# Substitutions in a minibinder against a Deinococci four-helix bundle

The target was a four-helix bundle protein from Deinococci, possibly one domain of a larger chain, and the starting design was a 75-residue minibinder with three helices.

Target sequence: MDKQRKARPLSSNGFFGFEQLEVYHLSVALSVQVYQLSEAFPEKERFGLTSQLRRAANSIALNIAEGKGRSSDKDFCRFLYQARGSLLETVCSLHLAVELGFLQQAAVQPLYDQASTLNGKLNALLKSLDTNFNRTLTIDHGP

Starting design: MNYGFNEPLADKMLEKYGGEETIEKLEEAKEEMEEKLEKFIENWDEEDKEDMREEFDEFWDELIDEAEEKIEEEE

Structure prediction before any mutation:
């Protein structure tokens, strides 16, 4: 019940409504881990794989924030799907970074655990938005 | 294709393993990550599972295709 306010403008306790979303905070924490892990990458990757991986990780939080700023749950869902895709890309790319020898498996395991949690919460959020959307019989977002 | 990693990752895998071994390693990596994915989504509705599997397959298939194209260019 106390989580219902997130669907309305006045649910914000910070500067922006998305700051109250658990998925946003988890995505920022995951990005911090990606920055820490990618410190181990060879310096020659600074403007290559390191930069691209960090950008993909940051895209998770940015898509969540962008989607929350939209006026409809349907638009929010579109951005949440993009965030989920960026999460998948980030995790799979880190797996390959271990294969490349840039990281040790043990160093990446905590990120896999957090990514699993974030992935589940993103999907649960998507389902709650779709359920509310479809629960009123027809698909009607209103303006 | 909105991921943007395919070419740099394919290049790095080819630098390390070369030719056909790169494809074997990418396929092994895909299988390992698929096991993790299936655990992560095991309690999801079937429609949601299929969506994730499709995105997962798209990432890996595009990466493997990129590596195969680069191998063919070097023959």
């Amino acid at each position: 019940m106390d989580k219902q306010r997130k669907a309305r403008p006045l649910s914000s306790n910070g500067f922006f409504g998305f700051e109250q979303l658990e998925v946003y905070h988890l995505s920022v924490a995951l990005s911090v881990q990606v920055y820490q892990l990618s410190e181990a990458f060879p310096e020659k990757e600074r403007f290559g794989l390191t930069s691209q991986l960090r950008r993909a990780a940051n895209s998770i939080a940015l898509n969540i924030a962008e989607g929350k700023g939209r006026s409809s749950d349907k638009d929010f869902c579109r951005f949440l799907y993009q965030a989920r895709g960026s999460l998948l890309e980030t995790v799979c790319s880190l797996h390959l970074a271990v294969e490349l020898g840039f990281l040790q498996q043990a160093a990446v395991q905590p990120l896999y655990d957090q990514a699993s949690t974030l992935n589940g919460k993103l999907n649960a959020l998507l389902k709650s938005l779709d359920t509310n959307f479809n629960r009123t019989l027809t698909i009607d977002h209103g303006p | 294709m909105n991921y943007g990693f395919n070419e740099p990752l394919a290049d790095k895998m080819l630098e390390k393993y070369g030719g056909e071994e790169t494809i074997e390693k990418l396929e092994e990596a895909k299988e390992e990550m698929e096991e993790k994915l299936e655990k992560f989504i095991e309690n999801w509705d079937e429609e949601d599972k299929e969506d994730m599997r499709e995105e997962f397959d798209e990432f890996w298939d595009e990466l493997i295709d990129e590596a195969e194209e680069k191998i063919e260019e070097e023959e």

All structures were predicted, and each effect reflects a model's rating of the interface, with nothing measured.

Binder helix 1 placed F5, L9 and M13 on a largely hydrophobic stretch that included target L49, L53, L96 and L100. Helix 2 ran past target H95, Y112 and S116, while helix 3 laid F56, F59 and W60 around target C92. At the edges, binder K12 formed a salt bridge with target E45, binder E55 with target R84, and binder D45 and D48 with target K127.

Substitutions were always in the binder. Each mutant was made from the parent, the best design so far, and replaced it only by scoring above it.

## 1. K16A/K36Y/E55R

This mutant was predicted to diminish binding sharply, and no reliable complex emerged. In the parent, K16 hydrogen-bonded to the backbone of target E99 and L100, K36 lay against target Y112, and E55 paired with target R84. Alanine cannot make those side-chain hydrogen bonds, and arginine at 55 would face a like charge, so either could have contributed.

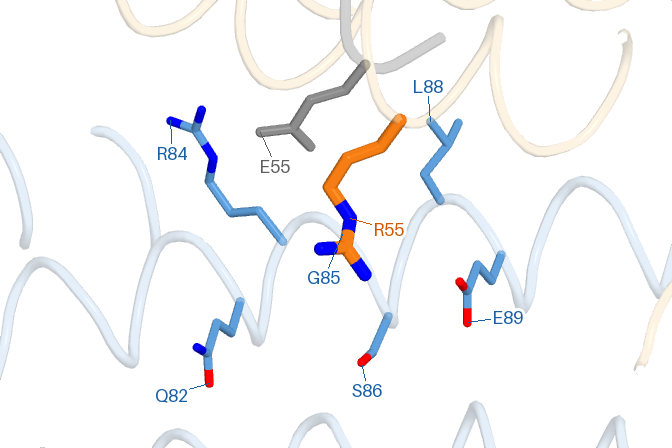
E55R near target R84, G85 and E89, with the old side chain gray, the new one orange and target residues blue. Only one of the repeated predictions is pictured each time, with dashes for its possible hydrogen bonds; a bond that most other predictions lack is treated as absent in the text.

## 2. K12I/E32N

K12I/E32N scored below the parent. Isoleucine at 12 reached target L49 but gave up the salt bridge to target E45. Asparagine at 32 only grazed target H95, to which the glutamate had hydrogen-bonded. The added hydrophobic contact apparently did not offset the losses.

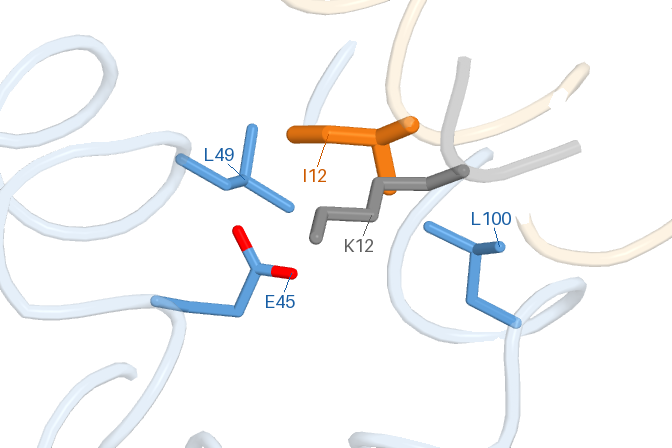
K12I beside target E45, L49 and L100.

## 3. K16R/K25R

Though both charges were preserved, the pair was expected to hurt considerably. R25 gained a salt bridge to target E99, but R16 kept only the backbone hydrogen bond to target L100. Binder M13 also left target L96, and binder Y17 lost a hydrogen bond to target E99. The bulkier arginines may have disturbed the seating of helix 1.

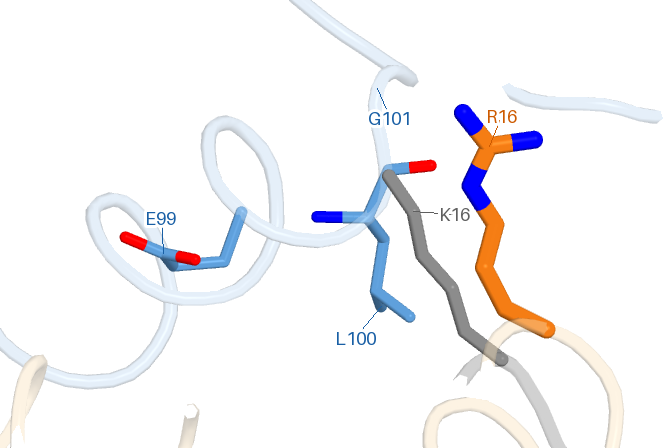
K16R beside target E99, L100 and G101.

## 4. K12I/M52I

This combination was a much poorer predicted binder. I12 extended to target L49 and F102, again without the salt bridge, and I52 rested on target R84 as methionine had. Binder M13, K16 and Y17 each lost an interaction with target E99, while binder E32 came close to that like charge, which may account for some of the drop.

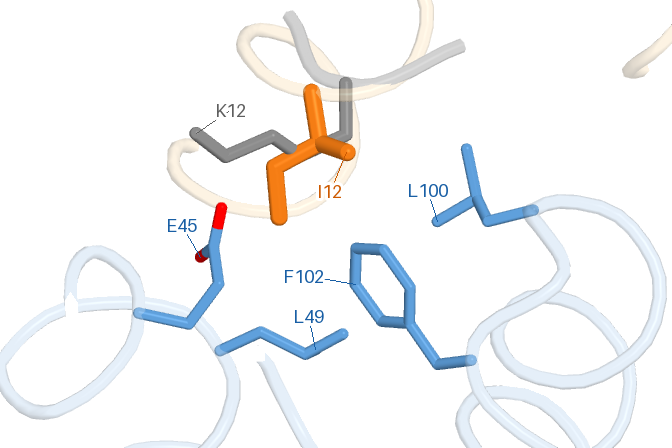
K12I among target E45, L49, L100 and F102.

## 5. Y17D/L26G

Y17D/L26G was far inferior by the score, and its placement on the target was uncertain. Y17 had hydrogen-bonded to target E99, and L26 had covered target L96. Aspartate would bring negative charge toward the glutamate, while glycine would remove packing and could weaken helix 2.

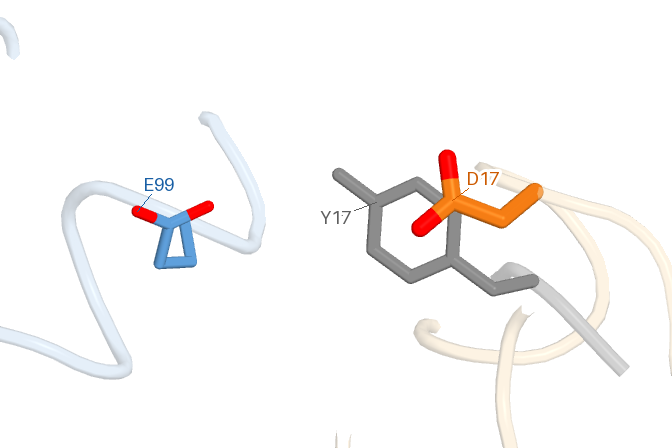
Y17D next to target E99.

## 6. M52E/F59Y

These substitutions were predicted to diminish binding greatly, leaving no dependable structure. M52 had leaned on target R84, and F59 on target E89 and C92. A glutamate near arginine looks reasonable, but it sacrifices hydrophobic bulk, and tyrosine adds a hydroxyl that may be costly to bury.

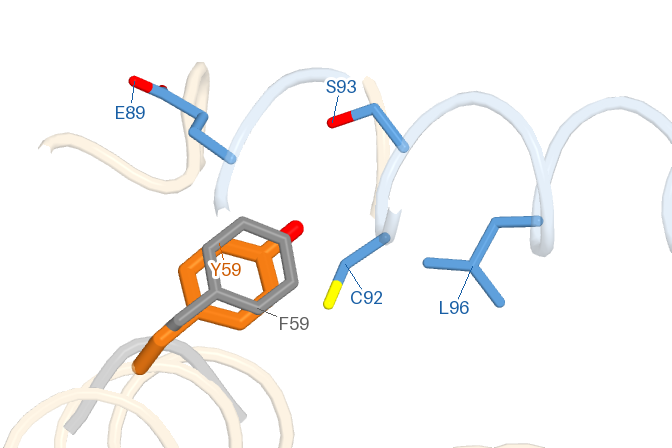
F59Y, with the mutant laid onto the parent's pose, near target E89, C92, S93 and L96.

## 7. A29S/K36G/I41V

The triple mutant was a poorer predicted binder. S29, like the alanine, only brushed target H95 and L96, now along with E99. V41 lost a marginal touch on target N119, and G36 gave up the packing against target Y112. That loss, with glycine's low helix propensity, was a plausible cause.

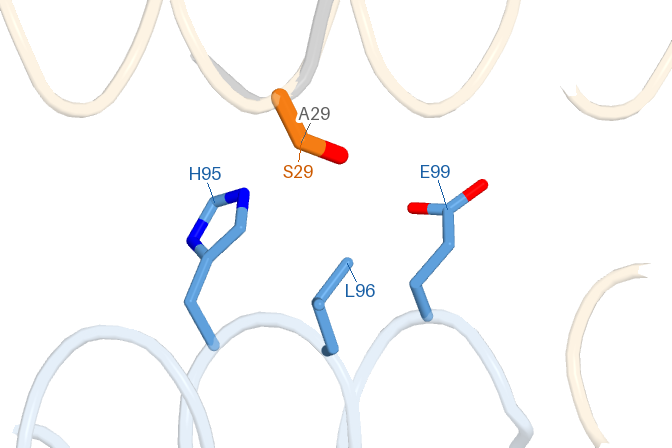
A29S facing target H95, L96 and E99.

## 8. Y17W/E32W/F40V

This mutant scored far below the parent and could not be placed reliably. The tryptophans replaced residues that hydrogen-bonded to target E99 and H95, and may have been too large for those sites. Valine shortened the side chain that had reached target S116.

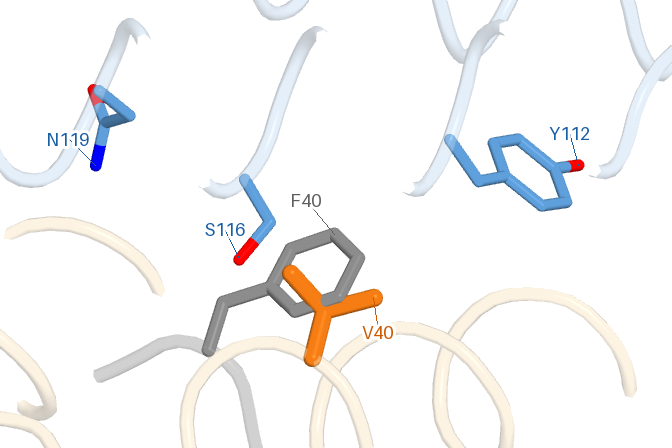
F40V near target Y112, S116 and N119.

## 9. K12I/L63I

K12I/L63I was expected to hurt. I63 stayed at the fringe of target L96, while I12 added target G48 and L49 but lost the salt bridge. Binder L9 shifted from target L49 and S93 toward Q52, suggesting that isoleucine at 12 crowded it. K12I had now appeared in three inferior mutants, though never alone.

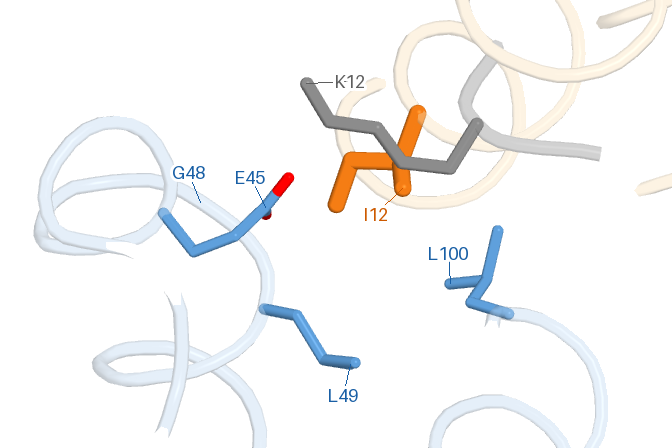
K12I with target E45, G48, L49 and L100.

## 10. M33I/F59D

The pair was much inferior by the score, with no trustworthy binding mode. M33 had spanned target V91, C92 and H95, a reach that branched isoleucine may not match. Aspartate at 59 would replace an aromatic ring on target C92 with a negative charge beside target E89.

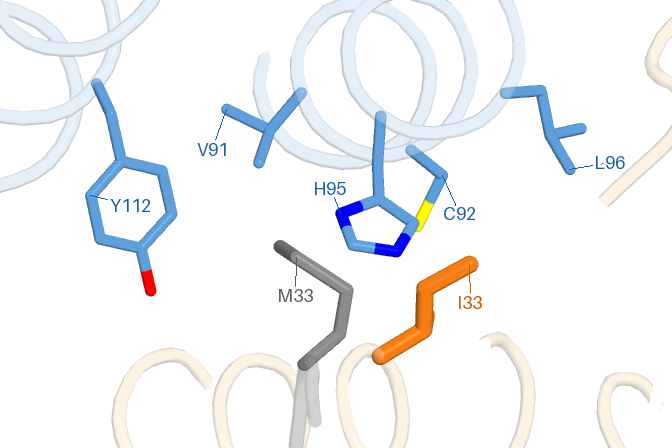
M33I near target V91, C92 and H95.

## 11. L9M/D48L/F56W

A large drop in binding was predicted, and the model settled on no clear arrangement. L9 had fitted against target L49, S93 and L96, and F56 against target L88 and C92. Their replacements stayed hydrophobic but changed shape, while leucine at 48 could not keep the salt bridge to target K127.

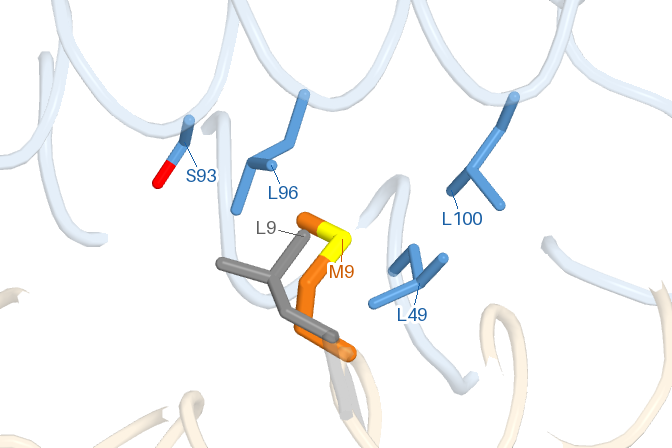
L9M among target L49, S93, L96 and L100.

## 12. F5K/E55M/W60S

This mutant was expected to hurt badly and gave no credible complex. Lysine would put a charge where F5 had covered target L49, L53 and A56. Methionine would forfeit the salt bridge to target R84, and serine would uncover target C92 and L96. Any of these could explain the result.

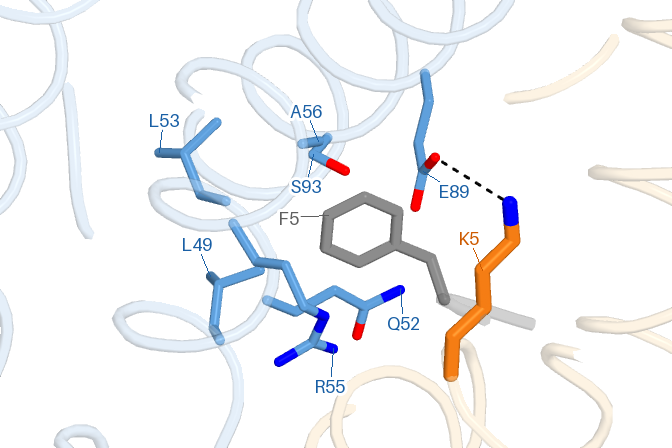
F5K near target L49, Q52, L53, A56 and E89.

## 13. L9I/E55F/F56H

L9I/E55F/F56H scored far below the parent, its position on the target unresolved. Isoleucine altered the branching of the side chain on target L49 and L96, phenylalanine removed the charge partnering target R84, and histidine brought polarity to target L88 and C92. Their effects could not be separated.

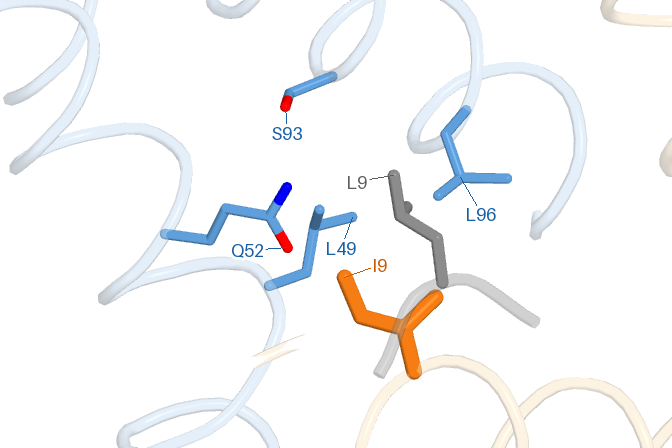
L9I beside target L49, Q52, S93 and L96.

## 14. P8A/W44L

P8A/W44L was predicted to boost binding and became the parent. A8 lightly touched target L49, whereas proline had rested on target Q52. In the loop, L44 kept the contact with target N123 but released R84 and N119, and the backbone of binder F40 gained a hydrogen bond to target N119. Alanine may have steadied helix 1, or the smaller leucine may have let helix 2 settle closer.

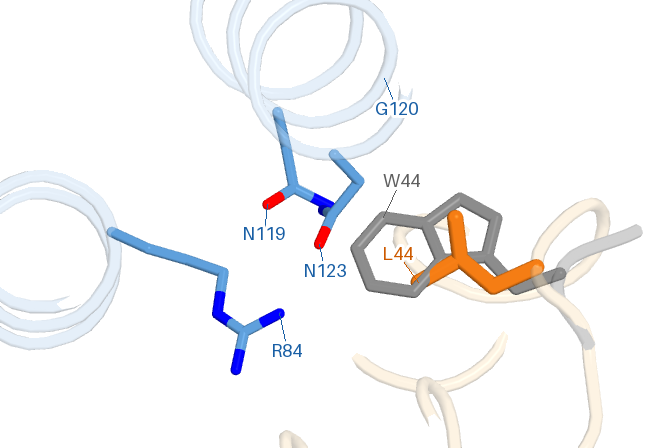
W44L near target R84, N119, G120 and N123.

## 15. M13F/E32M/K36A

Against the new parent, this was a much poorer predicted binder. F13 kept methionine's contacts with target L96, E99 and L100. However, M32 lost the hydrogen bond to target H95, A36 no longer reached target Y112, and binder L26, M33 and F40 each lost an interaction. The damage seemed to center on helix 2.

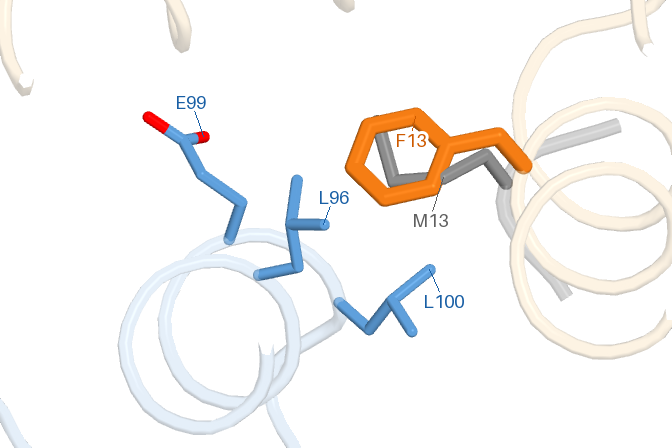
M13F facing target L96, E99 and L100.

## 16. Y3F/Y17T/E32L

These changes were expected to hurt greatly. F3 lost a faint contact with target Q52, T17 lost tyrosine's hydrogen bonds to target E99, and L32 merely skimmed target H95 and E99. Binder M13 and L26 also came off target L96. Polar interactions were thus surrendered with no apparent replacement.

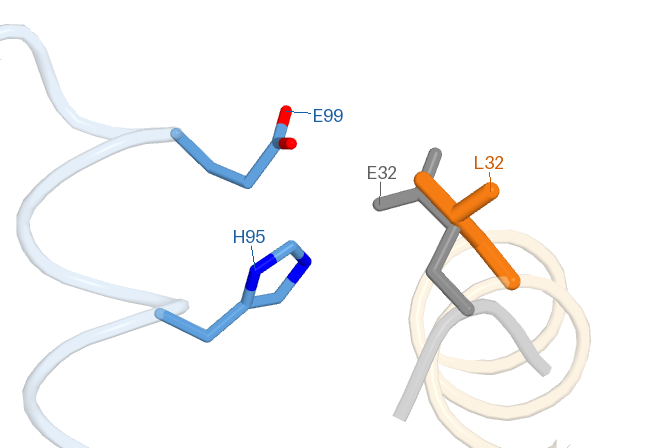
E32L near target H95 and E99.

## 17. K12A/E32R

K12A/E32R scored about level with the parent and was not kept. A12 still touched target L100, shedding both the salt bridge to target E45 and an unfavorable closeness to target K44. R32 gave up the hydrogen bond to target H95 but turned a like-charge encounter with target E99 into a salt bridge. Gains and losses may have cancelled.

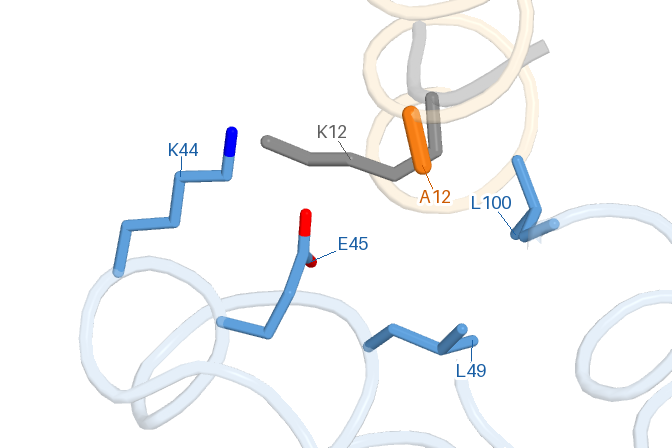
K12A near target K44, E45, L49 and L100.

## 18. F5L/M13F/E32R

This mutant was far superior by the score and became the parent. L5 covered less surface than phenylalanine, but retained target Q52 and S93 and gained a backbone hydrogen bond to Q52. F13 sat on target L96 and L100, and R32 again paired with target E99. Binder A29 gained a backbone hydrogen bond to target H95 and packed against E99, while binder Y17 lost its hydrogen bonds to that glutamate.

M13F and E32R had each appeared earlier without a net gain, so the benefit may have come from F5L or from the combination.

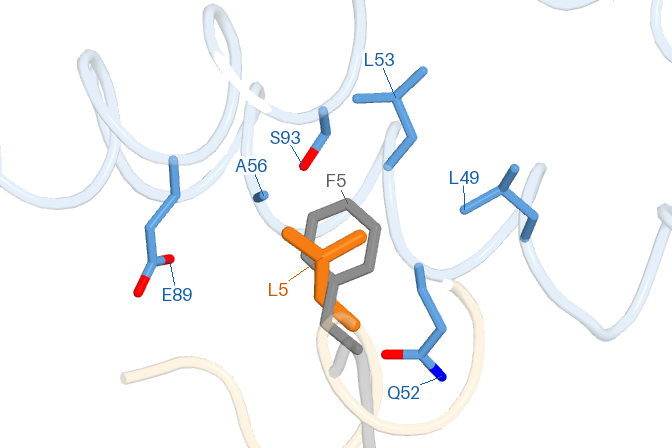
F5L among target L49, Q52, L53, A56, E89 and S93.

## 19. N2D/K12A/K30R

The three substitutions left predicted binding essentially unchanged, and the parent was retained. Positions 2 and 30 made no lasting target contact before or after. A12 kept target L100 but lost E45 and F102, along with the closeness to target K44. The lysine's salt bridge therefore looked dispensable, perhaps because nearby repulsion offset it.

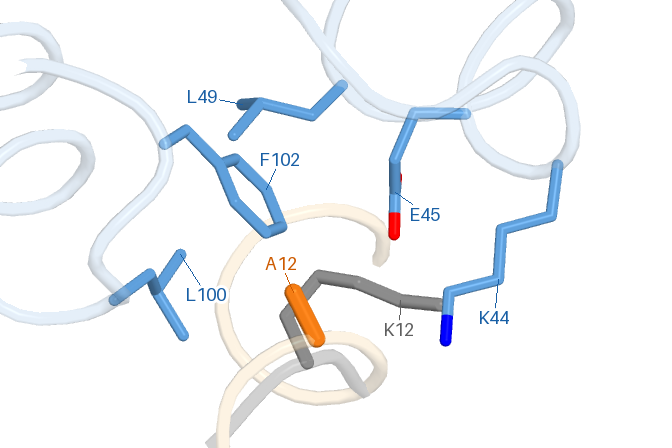
K12A with target K44, E45, L49, L100 and F102.

## The final design and what the target wants

The best design came from mutant 18 and carried F5L/P8A/M13F/E32R/W44L. It scored far above the start, with a confidently predicted interface.

Final design: MNYGLNEALADKFLEKYGGEETIEKLEEAKERMEEKLEKFIENLDEEDKEDMREEFDEFWDELIDEAEEKIEEEE

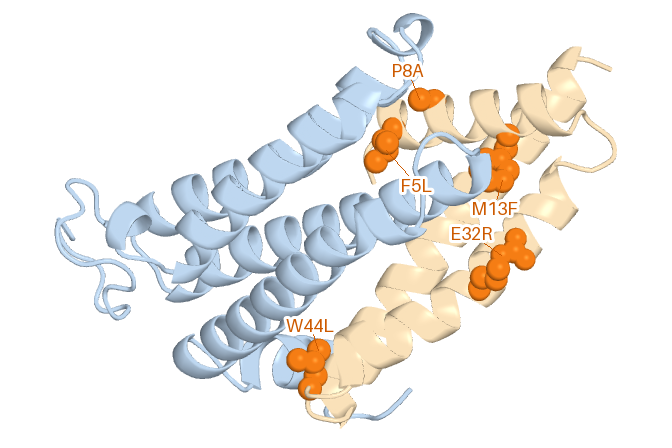
The final complex, with the target pale blue, the binder pale orange and side chains that differ from the start as orange spheres.

The predictions favor a hydrophobic center, with binder L9 and F13 over target L49, L96 and L100, and binder M33, F56, F59 and W60 around target L88, V91, C92 and H95. Binder F40 extended this surface toward target L87 and A115. More bulk was not always better, as the best design had leucine in place of aromatics at binder positions 5 and 44, and alanine at 8.

Around the rim, the predictions favor complementary polar groups: binder R32 against target E99, E55 against target R84, and D45 and D48 against target K127. They also favor keeping binder K16 on the backbone of target E99 and L100, and binder K36 on target Y112. Binder position 12 tolerated lysine or alanine, whereas isoleucine appeared only in inferior mutants.

The changes to avoid, by these predictions, are charged or small polar residues at the hydrophobic positions, glycine in helix 2, and loss of the acidic partners of target R84 and K127. Since substitutions always came in groups, each of these preferences remains an inference.